Designing a minibinder against Escherichia coli Hcp

The surface covered by this binder was an exposed strand edge, a patch of aromatic side chains, and the loops and short helix nearby. It belongs to Hcp, the tube protein of the type VI secretion system in Escherichia coli. Every structure here was modelled, and every change in binding was judged from a predicted interface rather than measured.

Target sequence: MGNRWQSGHENEIFTFSLANSITNTGLGSQLQGITFCKLIDKSTPLLINSINNNEQLFMEFDFYRINRFGRWEKYYYIQLRGAFLSAIHHQIIENQLDTETITVSYEFILCQHLIANTEFSYLVGTP

Starting binder, 91 residues: GLIEIIIIRIGSFLIQIDIYKDDDSGSYTVIVKVYDDDDDDEPVEVKTIEIDEDESVPVTVFFNGDDNYRFTVIFFVTDDELNVIVAIVSQ

In silico complex, binder last:
Amino acid sequence: MGNRWQSGHENEIFTFSLANSITNTGLGSQLQGITFCKLIDKSTPLLINSINNNEQLFMEFDFYRINRFGRWEKYYYIQLRGAFLSAIHHQIIENQLDTETITVSYEFILCQHLIANTEFSYLVGTP
Amino acid sequence: GLIEIIIIRIGSFLIQIDIYKDDDSGSYTVIVKVYDDDDDDEPVEVKTIEIDEDESVPVTVFFNGDDNYRFTVIFFVTDDELNVIVAIVSQ
Repeated sequence: MGNRWQSGHENEIFTFSLANSITNTGLGSQLQGITFCKLIDKSTPLLINSINNNEQLFMEFDFYRINRFGRWEKYYYIQLRGAFLSAIHHQIIENQLDTETITVSYEFILCQHLIANTEFSYLVGTP
Repeated sequence: GLIEIIIIRIGSFLIQIDIYKDDDSGSYTVIVKVYDDDDDDEPVEVKTIEIDEDESVPVTVFFNGDDNYRFTVIFFVTDDELNVIVAIVSQ
């Protein structure tokens, strides 16, 4: 891990992240939502409008990578049903890329690892 | 050269993602073409993206699609390997 990808752009370090959290608090399962970070772009006003209108969405995330044999594979999949964009946070800071963090709540989530053939699904409000 | 073609159908749209890797530099060139089923001969959108092998910033491309579908393609590099996430939003 050299300094090459950070040279001359220290204040522009940005890593795409998608985080999902499901926690058992001893009172039952808790929907923690999915948070992801992206650059502000032409979609941003549409996302704000979706939040303002409490728009119900169906969302899918397809994850692709080049495997160790040099072949392209779809390896992970997330599906959200009854999804709502619940928050958007703009980070507009001098000498940094303009980013936004988006929070998605959902009623149902399916996660699949397509290479390992393992999966998890959860309907919010069930034990 | 060309290392992969990803083809995805979203409603009436077909999305073709052509991924090229320059073996000397290790950089990627990605061409995203969006076709509408009603106009199969020419894409309705074409976007070309250059991604350095050591790129630390994800590259995102948003397509408004139609009233029923919006999608975003996200490119990022980890451990010198290109990764792609396709986020599809429908109502």

The binder's seventh strand paired with the target's backbone from Phe58 to Tyr64. Its fifth strand lay against target Phe14 to Phe16 and the start of the helix, while its first two strands met target Trp72. A script chose the mutations, applying each set to the best design so far.

The first design, Pro58Gln/Ile74Phe/Ala87Ile/Ser90Arg, was predicted to strengthen binding and was carried forward. Pro58 had rested on target Phe14, Thr15 and Phe16, whereas glutamine lay against target Lys38 and Leu39, hydrogen bonding to the Leu39 backbone and Asp41. Binder Phe74 traded target Phe16 for Lys38 and Ser43. Ile87 kept alanine's contact with target Phe61 and also reached Phe16 and Phe36, while Arg90 added packing on target Phe58. New hydrogen bonds and fuller packing may both have helped, but no single mutation could be credited.

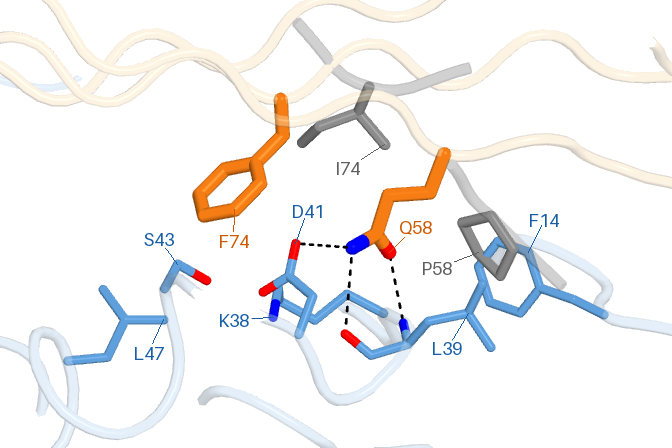
Pro58Gln and Ile74Phe near target Phe14, Lys38, Leu39, Asp41 and Ser43, with old side chains in gray, new ones in orange and target residues in blue. In every panel, a dashed line is a polar contact in that particular model; the discussion ignores those that don't recur across predictions.

Glu55Gln/Phe76Leu/Ile85Pro/Gln91Met was predicted to weaken binding sharply, and the model could no longer place the binder reliably. Binder Glu55 had made no consistent contact, but Phe76 and Ile85 had both touched target Phe16, and Gln91 had hydrogen bonded to target Glu55. Proline lacks a backbone NH and fits poorly within a strand, making it a plausible but unproven culprit. The set was dropped.

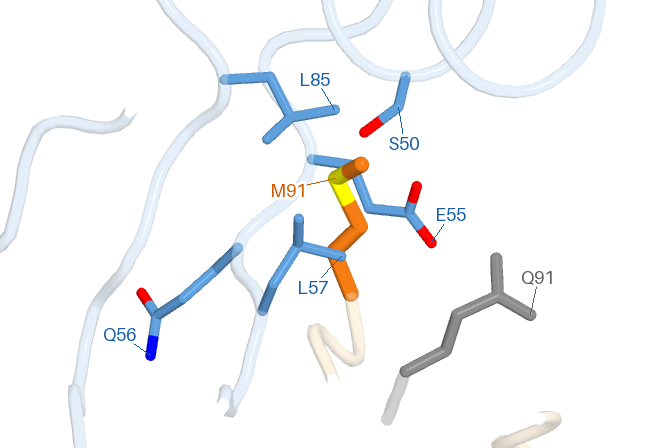
Gln91Met, laid onto the earlier pose, near target Glu55, Gln56 and Leu57.

With Glu45Val, predicted binding weakened, so the glutamate stayed. On the binder's fourth strand, it had just grazed target Lys42, while valine found no regular partner. Binder Ile6 also lost target Trp72. Even a loosely placed negative charge may have been useful near that lysine.

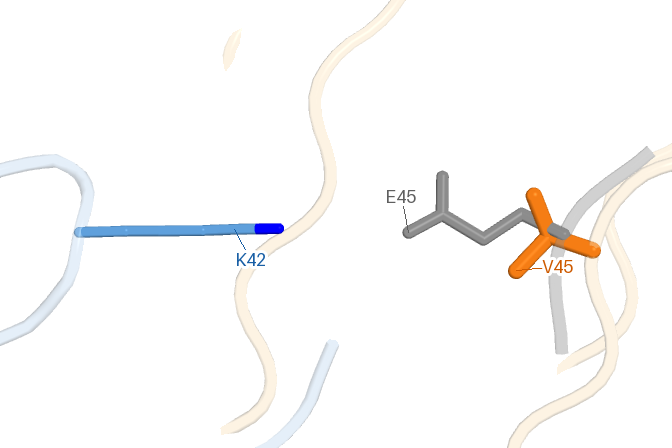
Glu45Val beside target Lys42.

Val57Asp, on the fifth strand, was predicted to strengthen binding and joined the best design so far. Valine by then had no lasting contact, whereas aspartate brushed target Gly2, Arg4, Phe14 and Leu39. Binder Gln91 also picked up target Leu57. A polar side chain may have suited this fringe of the interface, though such light contacts explained little.

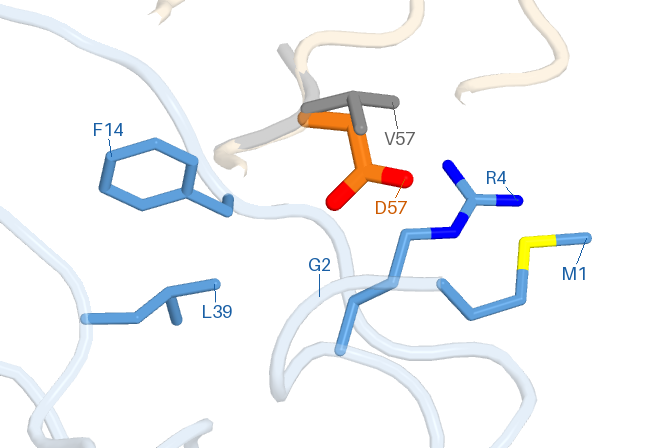
Val57Asp among target Gly2, Arg4, Phe14 and Leu39.

For Gln58His/Leu82Trp/Ile85Thr/Arg90Val, the prediction was much weaker binding, with no dependable binding mode, and the design was discarded. It replaced the glutamine that bonded to target Leu39 and Asp41, along with seventh-strand side chains resting on target Trp72, Phe16, Phe63 and Phe58. Threonine would be a more polar partner for phenylalanines than isoleucine, but the damage could not be assigned to one position.

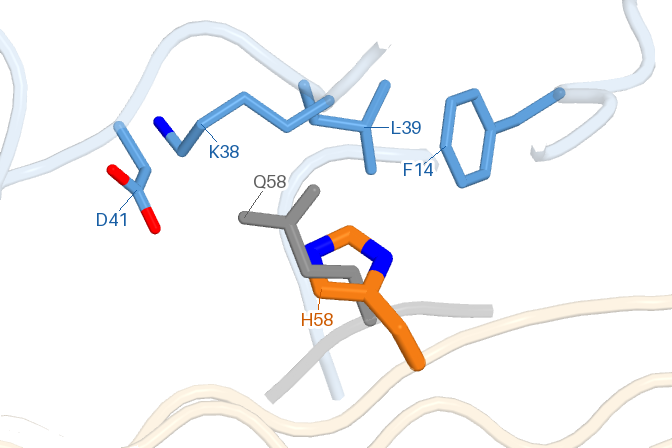
Gln58His, laid onto the earlier pose, near target Phe14, Lys38, Leu39 and Asp41.

Leu82Arg/Arg90Glu was expected to weaken binding and was not kept. Binder Arg82 still touched target Trp72 and gained a backbone hydrogen bond to Tyr64. Binder Glu90 paired its backbone with target Gln56 instead of Phe58, while binder Ile8 and Val86 lost their packing on target Tyr64. The seventh strand seemed to have slid along the target's edge into a less favorable register.

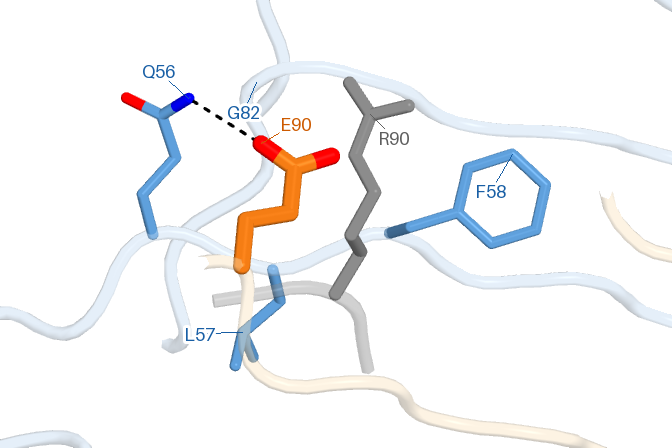
Arg90Glu near target Gln56, Leu57 and Phe58, with the old binder laid onto the new pose.

Ile3Val left predicted binding essentially unchanged. This first-strand isoleucine had only skimmed target Trp72, and the shorter valine made no persistent contact, so there was apparently little to lose. Isoleucine was retained.

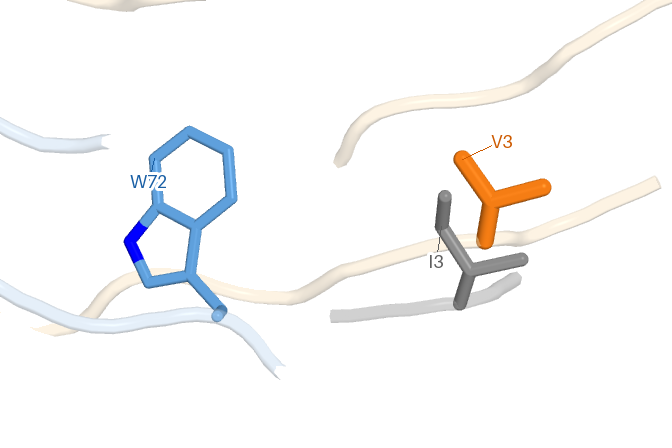
Ile3Val beside target Trp72.

Asp57Gln made no appreciable difference to predicted binding, and aspartate stayed. Glutamine kept only a faint touch on target Phe14, while neighboring binder Ser56 gained a backbone hydrogen bond to that residue. Since a neutral amide did about as well, aspartate's advantage over valine probably did not require its charge.

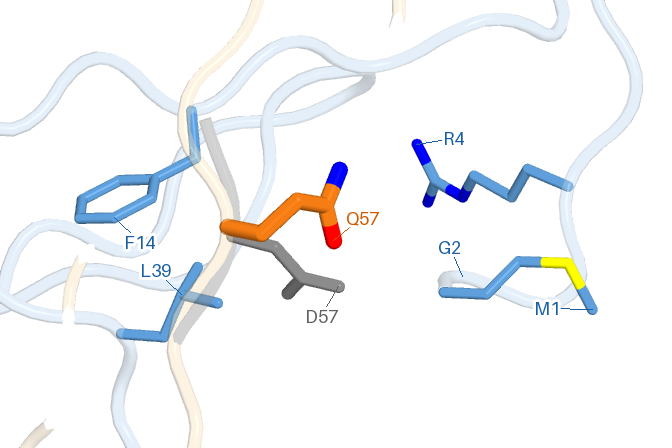
Asp57Gln near target Gly2, Arg4, Phe14 and Leu39.

After Arg70Lys, binding was computed to be about the same, and the mutation was left out. Neither side chain at this sixth-strand position engaged the target consistently, and the swap preserved the positive charge.

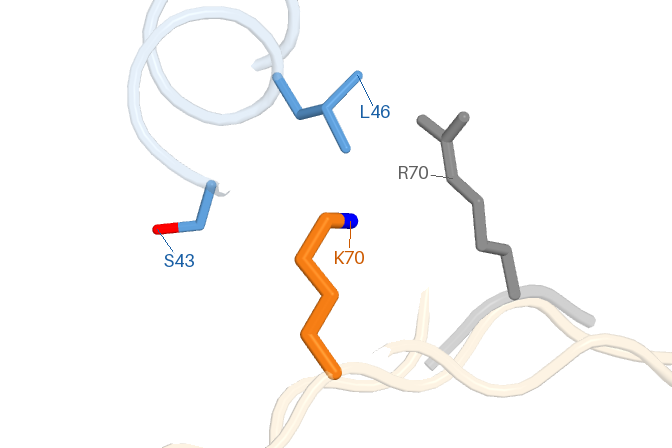
Arg70Lys near target Ser43 and Leu46, with the old binder laid onto the new pose.

Ile8Phe/Ile19Tyr/Ile87Leu/Gln91Tyr was predicted to leave binding much as it was and was not adopted. Binder Phe8 lost target Tyr64, while Tyr19 added target Ile66 to its contact with Trp72. Leu87 held target Phe36 and Phe61 but missed Phe16, and Tyr91 kept target Leu57 but gave up Glu55. Binder Ser56 also settled against target Phe14 to Phe16. Gains and losses may have cancelled.

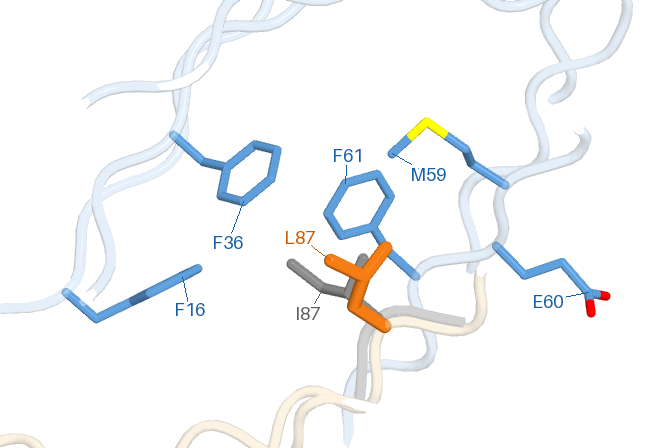
Ile87Leu among target Phe16, Phe36, Met59 and Phe61.

On its own, Gln91Met had little predicted effect on binding, so glutamine remained. Methionine at the binder's tail still lay on target Leu57 but lost the hydrogen bond to target Glu55. That bond appeared dispensable, which suggested that the earlier collapse involving Gln91Met arose from the accompanying mutations.

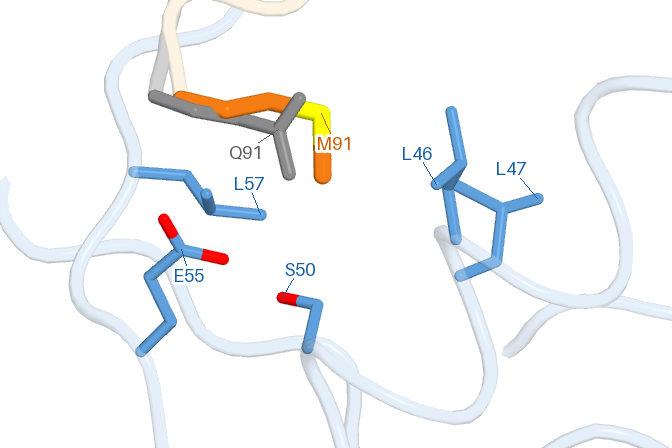
Gln91Met near target Leu46, Glu55 and Leu57.

Val61Phe/Val84Ile was predicted to strengthen binding, making it the best design so far. Binder position 61 had no regular target contact before or after. Ile84, like valine, paired with the backbone of target Tyr64 and packed against Tyr64 and Trp72, perhaps more snugly. Binder Ser56 gained hydrogen bonds to the backbone of target Phe14 and Phe16, while binder Phe74 and Phe76 shed some packing. Those Ser56 bonds had also appeared without an overall gain, so the cause remained unclear.

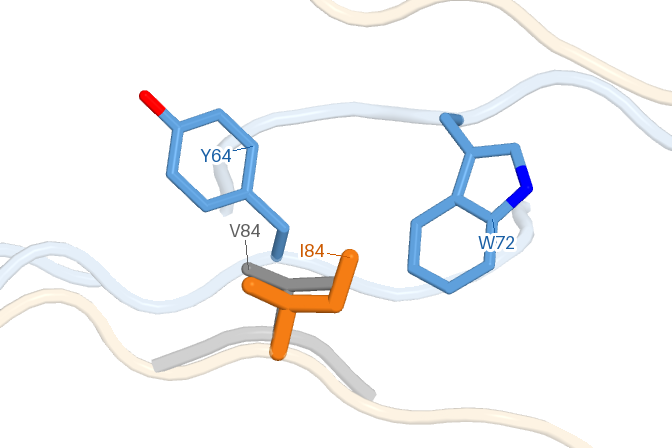
Val84Ile against target Tyr64 and Trp72.

Glu4Phe, on the first strand, was predicted to weaken binding and was set aside. Phenylalanine lay against target Trp72 as glutamate had, and binder Val86 regained target Tyr64. However, binder Ser56 loosened its hold on target Thr15 and Phe16, and binder Phe74 lost target Phe36. The bulky ring may have nudged the binder away from those contacts.

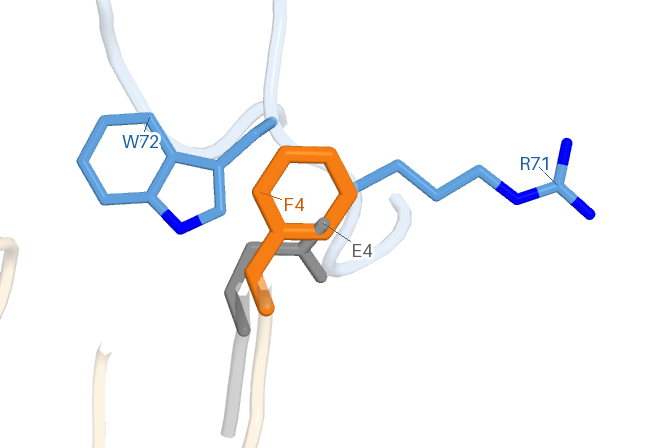
Glu4Phe beside target Arg71 and Trp72.

A large drop in predicted binding followed Gln58Tyr, and glutamine was kept. Tyrosine preserved the hydrogen bonds to target Leu39 and Asp41 and even added packing on target Phe14. Nearby, though, binder Thr60 lost its hydrogen bonds to target Asp41 and Lys42. The larger side chain may have held this stretch of the fifth strand off the target's loop.

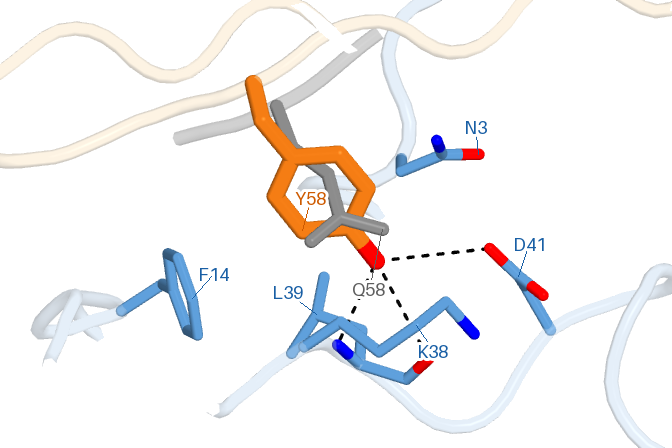
Gln58Tyr among target Phe14, Lys38, Leu39 and Asp41.

Glu4Ala was predicted to strengthen binding greatly and was carried forward. Where glutamate had leaned on target Trp72, alanine sat against target Gly70. Binder Ile3 now reached target Phe69 and Gly70, and binder Ile6 met target Ile66, although binder Ile19, Leu82 and Ile84 lost target Trp72. A small side chain probably let the first strand nestle against this turn of the target, which would also fit phenylalanine's poorer showing.

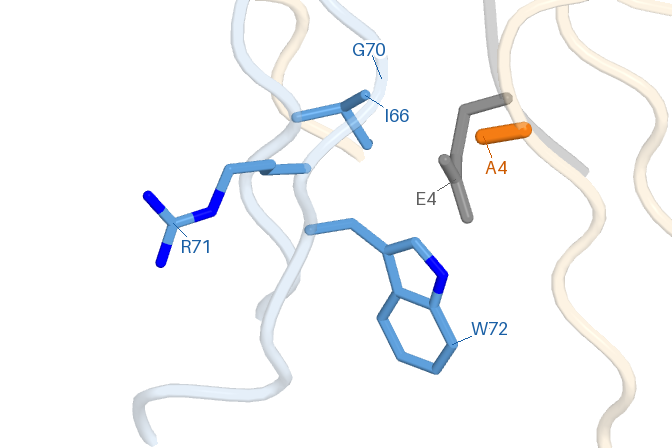
Glu4Ala near target Ile66, Gly70, Arg71 and Trp72.

Phe74Trp was predicted to weaken binding severely and was not retained. On the sixth strand, phenylalanine had by then fitted among target Phe14, Phe16, Phe36 and Lys38. Tryptophan held none of these contacts, the binder shifted, and its Ile3 and Ala4 came away from the target's Phe69 and Gly70 turn. The larger ring system was probably too big for the pocket.

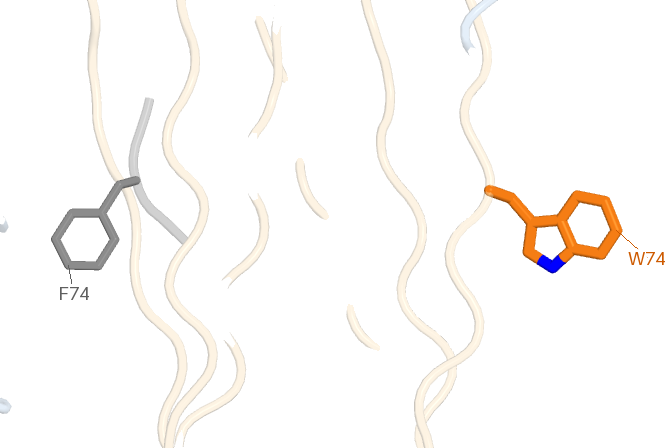
Phe74Trp, with the old binder laid onto the new pose and no target residue close enough to draw.

The best design overall carried Glu4Ala/Val57Asp/Pro58Gln/Val61Phe/Ile74Phe/Val84Ile/Ala87Ile/Ser90Arg. It was predicted to bind far more strongly than the starting binder, with a confidently modelled interface.

Final sequence: GLIAIIIIRIGSFLIQIDIYKDDDSGSYTVIVKVYDDDDDDEPVEVKTIEIDEDESDQVTFFFNGDDNYRFTVFFFVTDDELNIIVIIVRQ

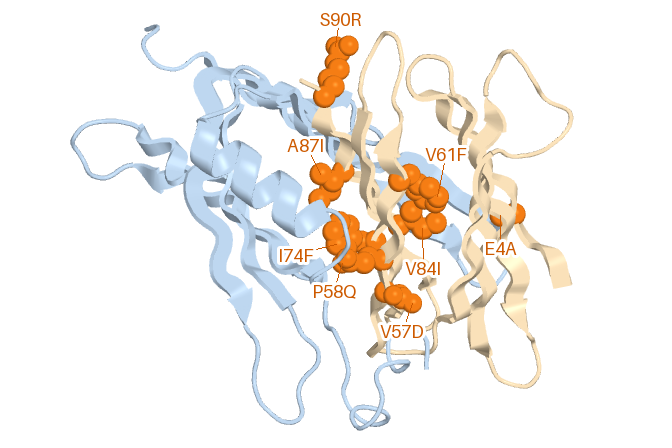
The final complex, with the target in pale blue, the binder in pale orange and side chains that differ from the start as orange spheres.

For this target, the predictions favored a binder strand running along the exposed edge, with binder positions 82, 84, 86, 88 and 90 pairing with the backbone of target Ile66, Tyr64, Asp62, Glu60 and Phe58. They favored hydrophobic side chains over the aromatic patch: Phe74, Phe76, Ile85 and Ile87 of the binder together covered target Phe14, Phe16, Phe36, Phe61 and Phe63. Binder Ile6 and Ile84 similarly covered target Tyr64 and Ile66.

Along the target's loops, the preferred side chains were polar or small. Binder Gln58 and Thr60 hydrogen bonded around target Leu39 to Lys42, Ser56 met the backbone of target Phe14 and Phe16, and Glu45 formed a salt bridge with target Lys42. Binder position 57 accepted aspartate or glutamine, and position 4 did best with alanine against target Gly70. Positions 70 and 91 tolerated the swaps tried there singly.

Above all, the predictions argued against extra bulk at close-fitting sites: phenylalanine at binder position 4, tyrosine at 58 and tryptophan at 74. They also disfavored replacing binder Glu45 with valine and, less certainly because those mutations came in groups, putting proline or threonine at 85 or changing the charges at the ends of the pairing strand.